# Reading a nanobody interface on YcgZ, one substitution at a time

The target is a protein from Mixta annotated as a putative two-component-system connector protein, YcgZ. The sequence below may be only one domain of it.

Target sequence: MMQQQRWTPEAGCKPVQPYAMADSTIPTRQETLGQVVEDILRAGQSVNRKAICSRLLVKLDGAAGTEMETHYHGLLALVLGRE

The binder is a nanobody, a single antibody domain that reaches its target mainly through three loops, CDR1, CDR2 and CDR3. Its residues are numbered sequentially along the chain.

Starting nanobody: QVQLQESGGGLEQPGGSLRLSCATSGVTVINAIMGWYRQAPGKQRELVATFFDEKRKYYADFVEGRFTISRDNAKNTVYLQMNGLRPEDTAVYYCHALVEIEDDDDDKDYWGQGTQVTVSS

Co-folded model of the target and the binder:
């Protein structure tokens, strides 16, 4: 599913955010990890670090040359850097 | 039993090079996420590099293009080529494997005993 629209609607999209009207083309770490975990669960798979990394690698392939590349790299480092 | 054995550490001068090796048994390196970590005295262990596959490798920002992780599937061994060494690279370097356990839906960390890298100031 595509990210939220950043454009002037209307109609199609409601750009309202709870606390801010800022452009959210780069999600937070929490938003991305939450989506990843949800995708794993919906696929009927077990949630573990290898599964999370596999999903992040697919996202990284689709983000080559974009600001999202750094975002996904940081998440991979987070998942693997914890003891 | 999974075992990781690091080698190739030693004393180097700034700007020098070392190649670390991680001989692995009990698991095929193709089936693990292999990586290198380091720990300097008084600091927490930090990720240096991760080998996911031939097209996807991760390097920490401090590496700055100086290190290269590689894998030799036939030898079941992972390497860290370290170039442009700096005194700040002085640490014990650990090989790490993240392995999915066949009878468990979880994964497990395995660590080597470490190899000392010392770069003179």
């Amino acid at each position: 599913m595509m990210q939220q629209q950043r454009w002037t609607p209307e109609a199609g999209c409601k750009p309202v955010q709870p606390y801010a009207m800022a452009d959210s083309t780069i999600p937070t770490r929490q938003e991305t990890l939450g989506q990843v975990v949800e995708d794993i669960l919906r696929a009927g798979q077990s949630v573990n670090r290898k599964a999370i990394c596999s999903r992040l690698l697919v996202k990284l392939d689709g983000a080559a040359g974009t600001e999202m590349e750094t975002h996904y790299h940081g998440l991979l480092a987070l998942v693997l850097g914890r003891e | 039993q999974v075992q990781l054995q690091e080698s190739g550490g030693g004393l180097e001068q700034p700007g020098g090079s070392l190649r670390l090796s991680c001989a692995t048994s009990g698991v095929t390196v193709i089936n693990a996420i292999m990586g290198w970590y380091r720990q300097a005295p008084g600091k927490q262990r930090e990720l240096v590099a991760t080998f996911f596959d031939e097209k996807r490798k991760y390097y920490a920002d401090f590496v700055e293009g100086r290190f290269t992780i590689s894998r030799d599937n036939a030898k079941n061994t992972v390497y860290l080529q370290m170039n442009g060494l700096r005194p700040e690279d002085t640490a014990v370097y650990y090989c790490h494997a993240l392995v999915e356990i066949e009878d468990d839906d979880d994964d497990k960390d395995y660590w080597g005993q470490g190899t000392q890298v010392t770069v003179s100031s």

Every structure and every verdict on binding here is a model's prediction, not a laboratory measurement.

The site on the target has two characters. One part is greasy: C53, L57, L76, A77 and L80, all on helices, with D61 and H73 close by. The other is polar and positively charged: R49 and K50 at the start of a helix, next to the loop residues S46 and N48.

The starting nanobody matches this division. In CDR2, F52 sits among C53, L57, L76 and L80, while T50 rests on L80 and R56 pairs with D61. In CDR1, I33 lies against K50. CDR3 is rich in acids, and its D107 and D109 both form salt bridges with R49.

Each candidate below is compared with the template, the best design so far. Its substitutions are carried forward only if the prediction improves; otherwise the template stays as it was.

## I33T

I33 is in CDR1, where its side chain packed against the target's K50. This candidate replaced isoleucine with threonine, which is smaller and more polar.

Computed binding went down. The model could not place T33 with any confidence, so no contact can be credited to it. A likely reason is that threonine offers less greasy surface than isoleucine at this spot.

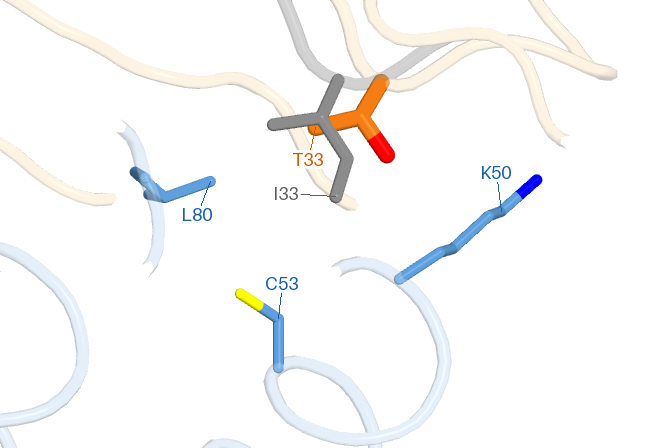
Close-up of I33T with target residues K50, C53 and L80; the old side chain is gray, the new one orange and the target's residues blue. Throughout, dashed lines are the polar contacts of just the one model drawn; the text goes by what most predictions agree on, which may be fewer bonds.

## R56H

R56, in CDR2, lay against L57 and D61 on the target and formed a salt bridge with D61. Histidine is shorter than arginine and carries less positive charge.

The candidate came out ahead in the prediction, and H56 joined the template. The histidine still packed on L57 and now made a hydrogen bond to D61 in place of the salt bridge. The polar link to D61 was therefore kept in another form, but the contacts alone don't show why this version should be better.

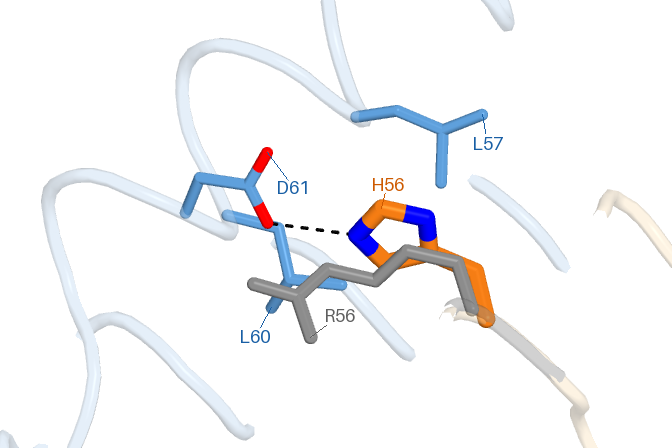
Close-up of R56H with target residues L57, L60 and D61.

## D105Y

D105 is in CDR3, facing the target's loop. Its side chain packed on S46 and hydrogen-bonded to it, while its backbone made a hydrogen bond to N48. Tyrosine swaps a small acid for a large aromatic ring.

The substitution is predicted to be tolerated, with no real change in either direction. Y105 made only light contact with S46, V47 and N48, and the hydrogen bonds were gone. Since losing them cost nothing overall, this position probably contributed little through its aspartate side chain.

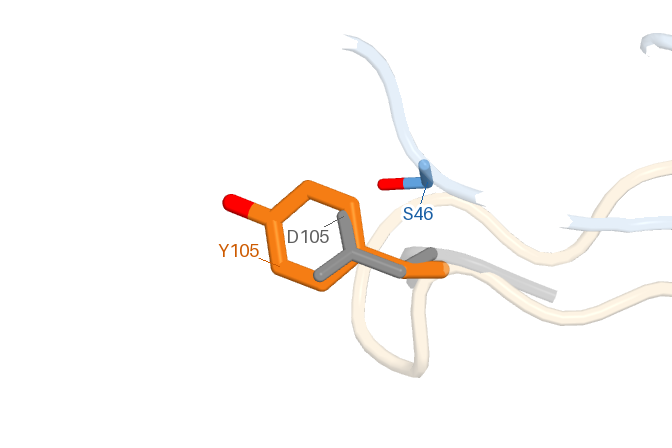
Close-up of D105Y with target residue S46.

## I33R

This candidate returned to I33 in CDR1, which in the template packed on K50 and C53. Arginine is long and positively charged.

Predicted affinity fell sharply. R33 had no reliable position in the model. The likely problem is charge: an arginine here would sit beside K50, which is also positive, and would give up the greasy contact with C53.

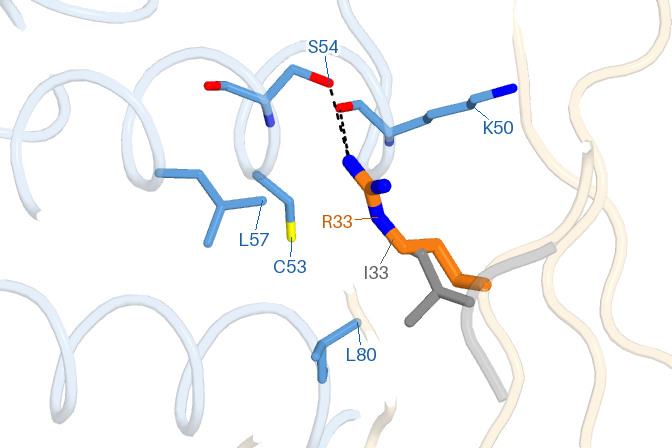
Close-up of I33R with target residues K50, C53, S54, L57 and L80.

## D106L

D106 is the neighbor of D105 in CDR3, but it only grazed N48 on the target. Leucine removes its charge and puts a greasy side chain in its place.

The prediction was essentially unchanged. L106 grazed N48 just as lightly. A side chain with so little contact probably has little influence on this interface, whether it is charged or greasy.

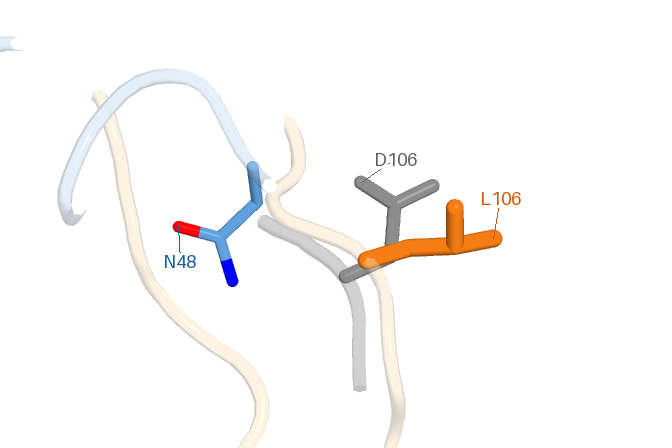
Close-up of D106L with target residue N48.

## N31Y + D105H

Two positions changed together. N31, in CDR1, met K50 through a hydrogen bond from its own backbone. D105 still had its side-chain contacts with S46 and its backbone hydrogen bond to N48. Both new residues, tyrosine and histidine, carry aromatic rings.

The pair made no clear difference to computed binding. Y31 kept the backbone hydrogen bond to K50. H105 kept its packing on S46 and its backbone bond to N48, losing only the side-chain hydrogen bond to S46. With most contacts preserved, a flat result is unsurprising, although two opposing effects could also cancel out.

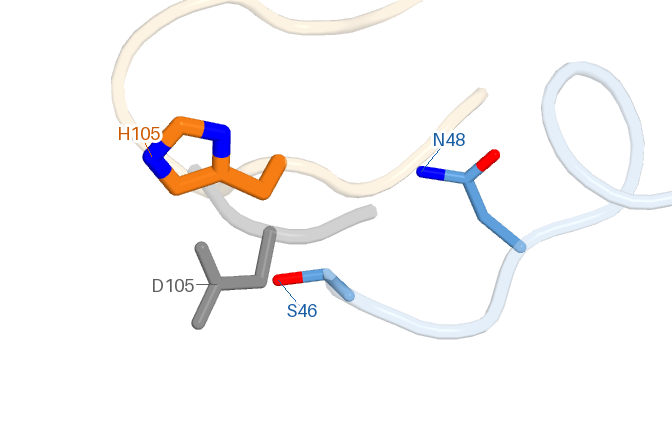
Close-up of D105H, from the candidate N31Y + D105H, with target residues S46 and N48.

## F52V

F52, in CDR2, was the center of the greasy contact, touching C53, L57, L76 and L80 on the target. Valine is also hydrophobic, but much smaller and not aromatic.

This substitution is predicted to be severely damaging. V52 could not be placed with confidence. Valine is probably too small to cover the surface that phenylalanine covered, so being hydrophobic is not enough here.

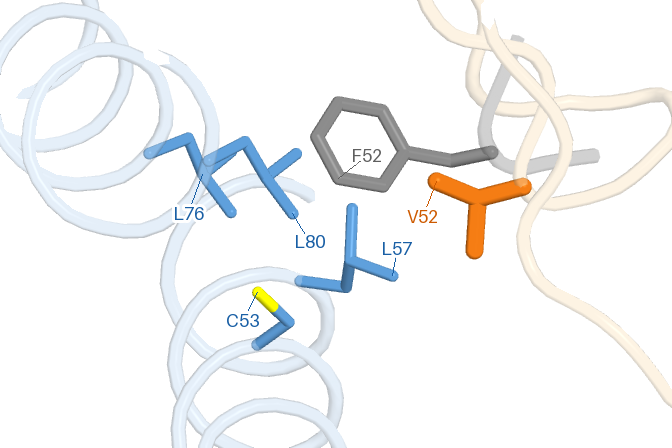
Close-up of F52V with target residues C53, L57, L76 and L80.

## F52H + Y58W

The same phenylalanine changed again, this time to histidine, a more polar ring. Alongside it, Y58 in CDR2, which made only slight contact with H73 and A77, became tryptophan.

The candidate came out behind in the prediction. H52 still packed on C53 and L57 but no longer on L76 or L80. W58, by contrast, gained a good deal: packing on H73, L76 and A77, and hydrogen bonds to H73. The binder's L47 also moved onto L80. These gains did not make up the difference, and the smaller greasy contact at position 52 is a plausible reason, though the pair cannot be separated.

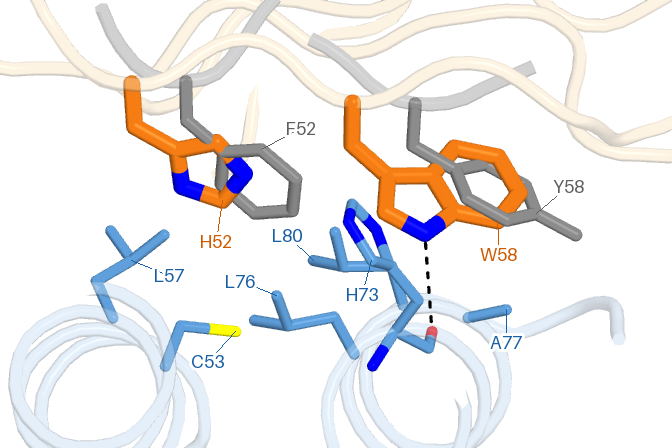
Close-up of F52H + Y58W with target residues C53, L57, H73, L76, A77 and L80.

## D105G + D107E

Both changes are in CDR3. D105 had the contacts with S46 and N48 already described. D107 was more deeply involved: it packed on N48 and R49, formed a salt bridge with R49, and its side chain hydrogen-bonded to the backbone of R49 and K50. Glycine strips position 105 of its side chain, while glutamate keeps the acid at 107 and lengthens it.

The pair is predicted to be advantageous, and both substitutions entered the template alongside H56. G105 kept only the backbone hydrogen bond to N48. E107 reproduced every listed contact of the aspartate. The contacts therefore don't explain the gain, nor do they show which substitution earned it.

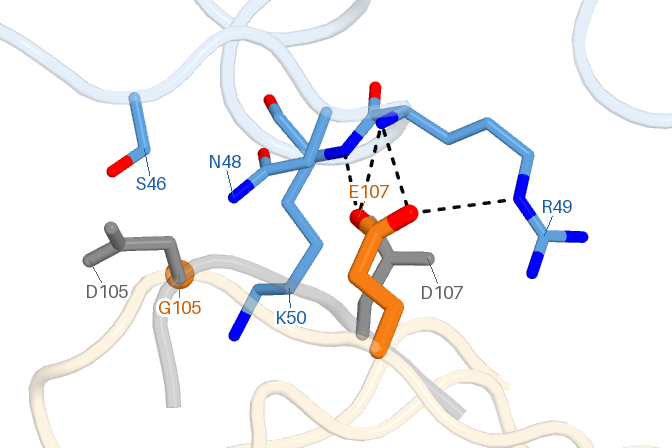
Close-up of D105G + D107E with target residues S46, N48, R49 and K50.

## L98P + D109E

L98 and D109, both in CDR3, each met R49: the leucine by packing on it, the aspartate through a salt bridge. Proline is rigid, and glutamate is a longer acid.

Predicted affinity dropped steeply. Neither new residue had a dependable position, so both contacts with R49 were lost from view. Proline's rigidity may have disturbed the loop, but the two changes came together and the blame cannot be divided.

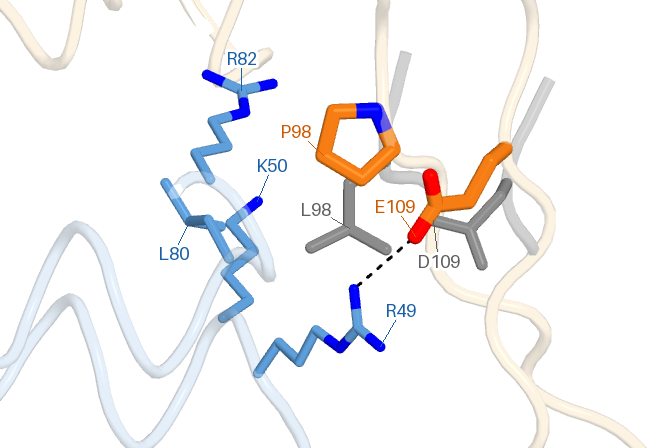
Close-up of L98P + D109E with target residues R49, K50, L80 and R82.

## T50N + E100S

T50, in CDR2, packed on L80. E100, in CDR3, hydrogen-bonded to N48. Asparagine is slightly larger and more polar than threonine; serine is short and uncharged.

Computed binding went down. N50 still packed on L80, but S100 lost the bond to N48 and only brushed K50. The lost hydrogen bond is the visible difference and may account for the decline, although a cost from N50 can't be excluded.

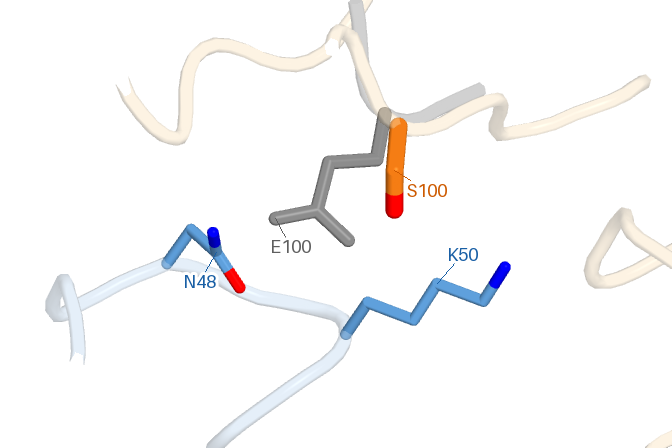
Close-up of E100S, from the candidate T50N + E100S, with target residues N48 and K50.

## E107Q

E107 held the contacts it had taken over from aspartate: packing on N48 and R49, hydrogen bonds to the backbone of R49 and K50, and the salt bridge with R49. Glutamine is nearly the same size but has no charge.

The candidate fell far behind in the prediction. Q107 kept the backbone hydrogen bonds and even added contacts with N48 and K50. Elsewhere in the binder, L47 packed on A77, W111 packed on E83, and E100 exchanged its bond to N48 for a salt bridge with K50. What position 107 lost was its salt bridge with R49, which suggests that the negative charge itself matters here.

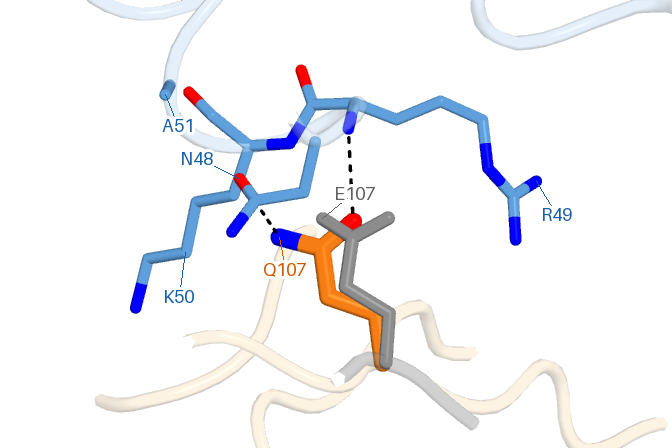
Close-up of E107Q with target residues N48, R49, K50 and A51.

## I33L

I33, packing on K50 in the template, now became leucine. The two side chains have the same number of atoms and are both greasy, but they branch differently.

The substitution is predicted to be damaging. L33 made only faint contact with L80 and none with K50, and F52 no longer packed on L76. Because size and greasiness barely changed, the shape of the side chain is the likeliest cause.

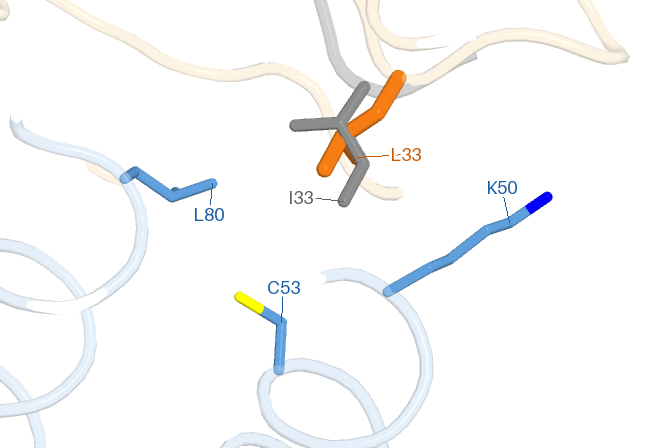
Close-up of I33L with target residues K50, C53 and L80.

## E102S + E107D

E102, in CDR3, had no steady contact with the target. E107 had its full set with N48, R49 and K50. Serine removes a charge at 102, and aspartate restores the shorter acid at 107.

This pair ranked below the template in the prediction. D107 made the same listed contacts as E107, and I33 even gained packing on C53. Nothing in the contacts accounts for the decline, and it can't be assigned to either substitution.

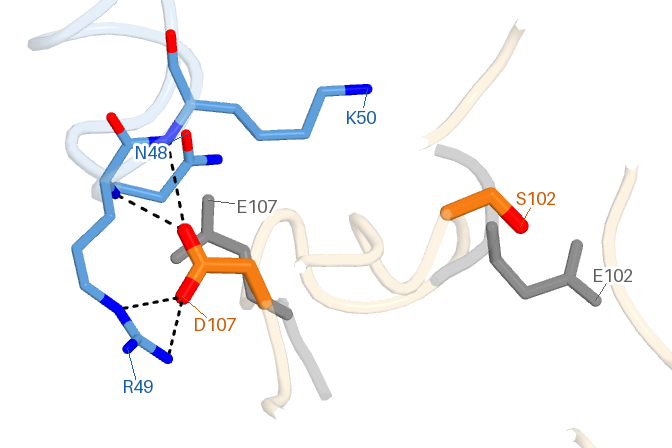
Close-up of E102S + E107D with target residues N48, R49 and K50.

## G105A

G105 touched the target only through its backbone hydrogen bond to N48. Alanine adds a single small carbon group.

Predicted affinity fell. A105 lost that hydrogen bond and merely skimmed S46 and N48, while W111 picked up packing on E83. The lost bond may be part of the story, but D105Y had lost it too without penalty in an earlier template, so the cause remains open.

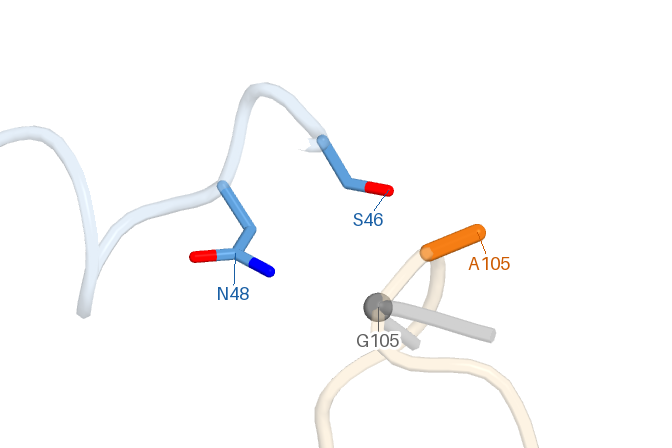
Close-up of G105A with target residues S46 and N48.

## Y58M

Y58, in CDR2, packed on A77 in the template. Methionine gives up the aromatic ring and the hydroxyl for a flexible, greasy chain.

The candidate came out ahead in the prediction, and M58 joined H56, G105 and E107 in the template. M58 packed on L76 rather than A77, and I33 gained contact with C53. A flexible hydrophobic side chain probably suits this greasy part of the helix.

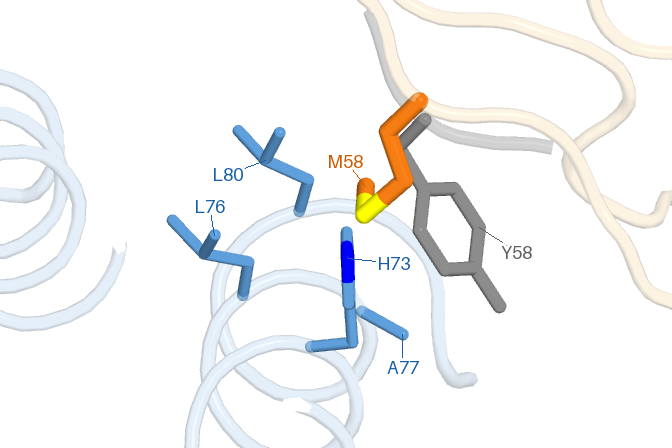
Close-up of Y58M with target residues H73, L76, A77 and L80.

## N31E

N31 still met K50 through its backbone hydrogen bond. Glutamate puts a negative charge close to that lysine.

The prediction barely moved, and N31 stayed in the template. E31 made the same backbone hydrogen bond and no salt bridge, while I33 lost its packing on C53. The interaction here appears to depend on the backbone, which would explain why the side chain matters so little.

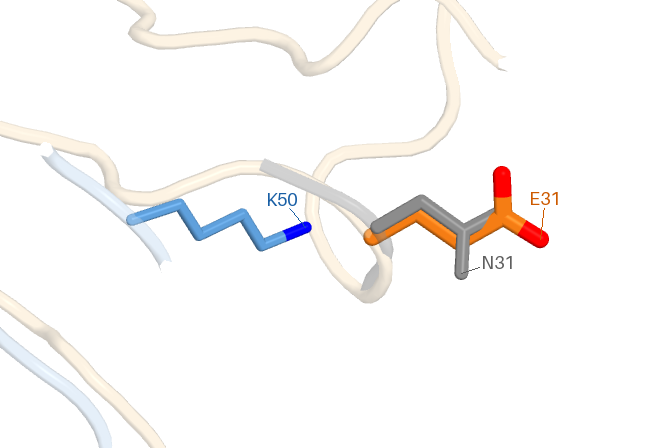
Close-up of N31E with target residue K50.

## The final design

The best design overall carries four substitutions relative to the start: R56H, Y58M, D105G and D107E. Its predicted affinity is far better than that of the starting nanobody, and its modelled interface is confident.

Final nanobody: QVQLQESGGGLEQPGGSLRLSCATSGVTVINAIMGWYRQAPGKQRELVATFFDEKHKMYADFVEGRFTISRDNAKNTVYLQMNGLRPEDTAVYYCHALVEIEDDGDEKDYWGQGTQVTVSS

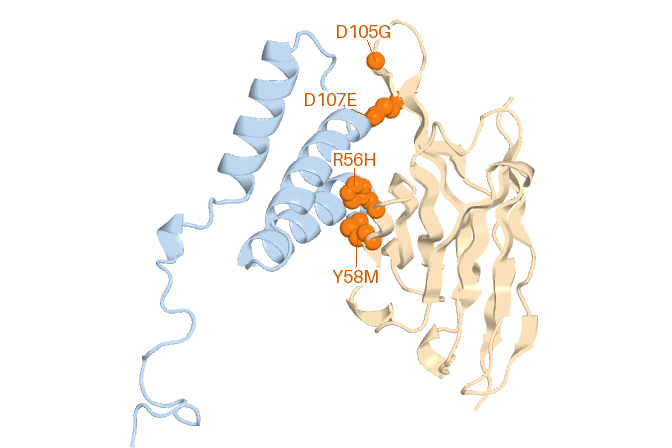
The whole final complex, with the target in pale blue, the binder in pale orange, and the side chains that differ from the start shown as orange spheres.

## What this target wants from a binder

The predictions favor a binder that treats the two halves of the site differently.

On the greasy half, they favor a large aromatic side chain at position 52, where phenylalanine spans C53, L57, L76 and L80. Valine was far worse, and histidine was worse in a pair. Position 33 calls for isoleucine: threonine, leucine and arginine all lost ground, arginine most heavily. Methionine is the best residue seen at 58, beside L76. At 56, histidine beat arginine while keeping a polar contact with D61.

On the charged half, they favor an acid at 107, facing R49. Removing only its charge was severely costly. Glutamate may be better than aspartate, but the two were compared only alongside other changes. L98 and D109 also meet R49, and replacing them together was very damaging, so both are best left alone until tested separately. E100, which bonds to N48, also looks worth keeping, with the same caution.

Other positions are more forgiving. Position 31 works through its backbone and accepted glutamate, as well as tyrosine in a pair. Position 106 accepted leucine. Position 105 is subtler: tyrosine matched aspartate, as did histidine in a pair, and glycine belonged to a winning pair, yet adding alanine to that later template was harmful.

The main things to avoid are positive charge next to K50, small or polar replacements at the center of the greasy patch, and loss of negative charge opposite R49. It is also unwise to judge a substitution by its contacts alone, since several candidates gained contacts and were still predicted to bind less well.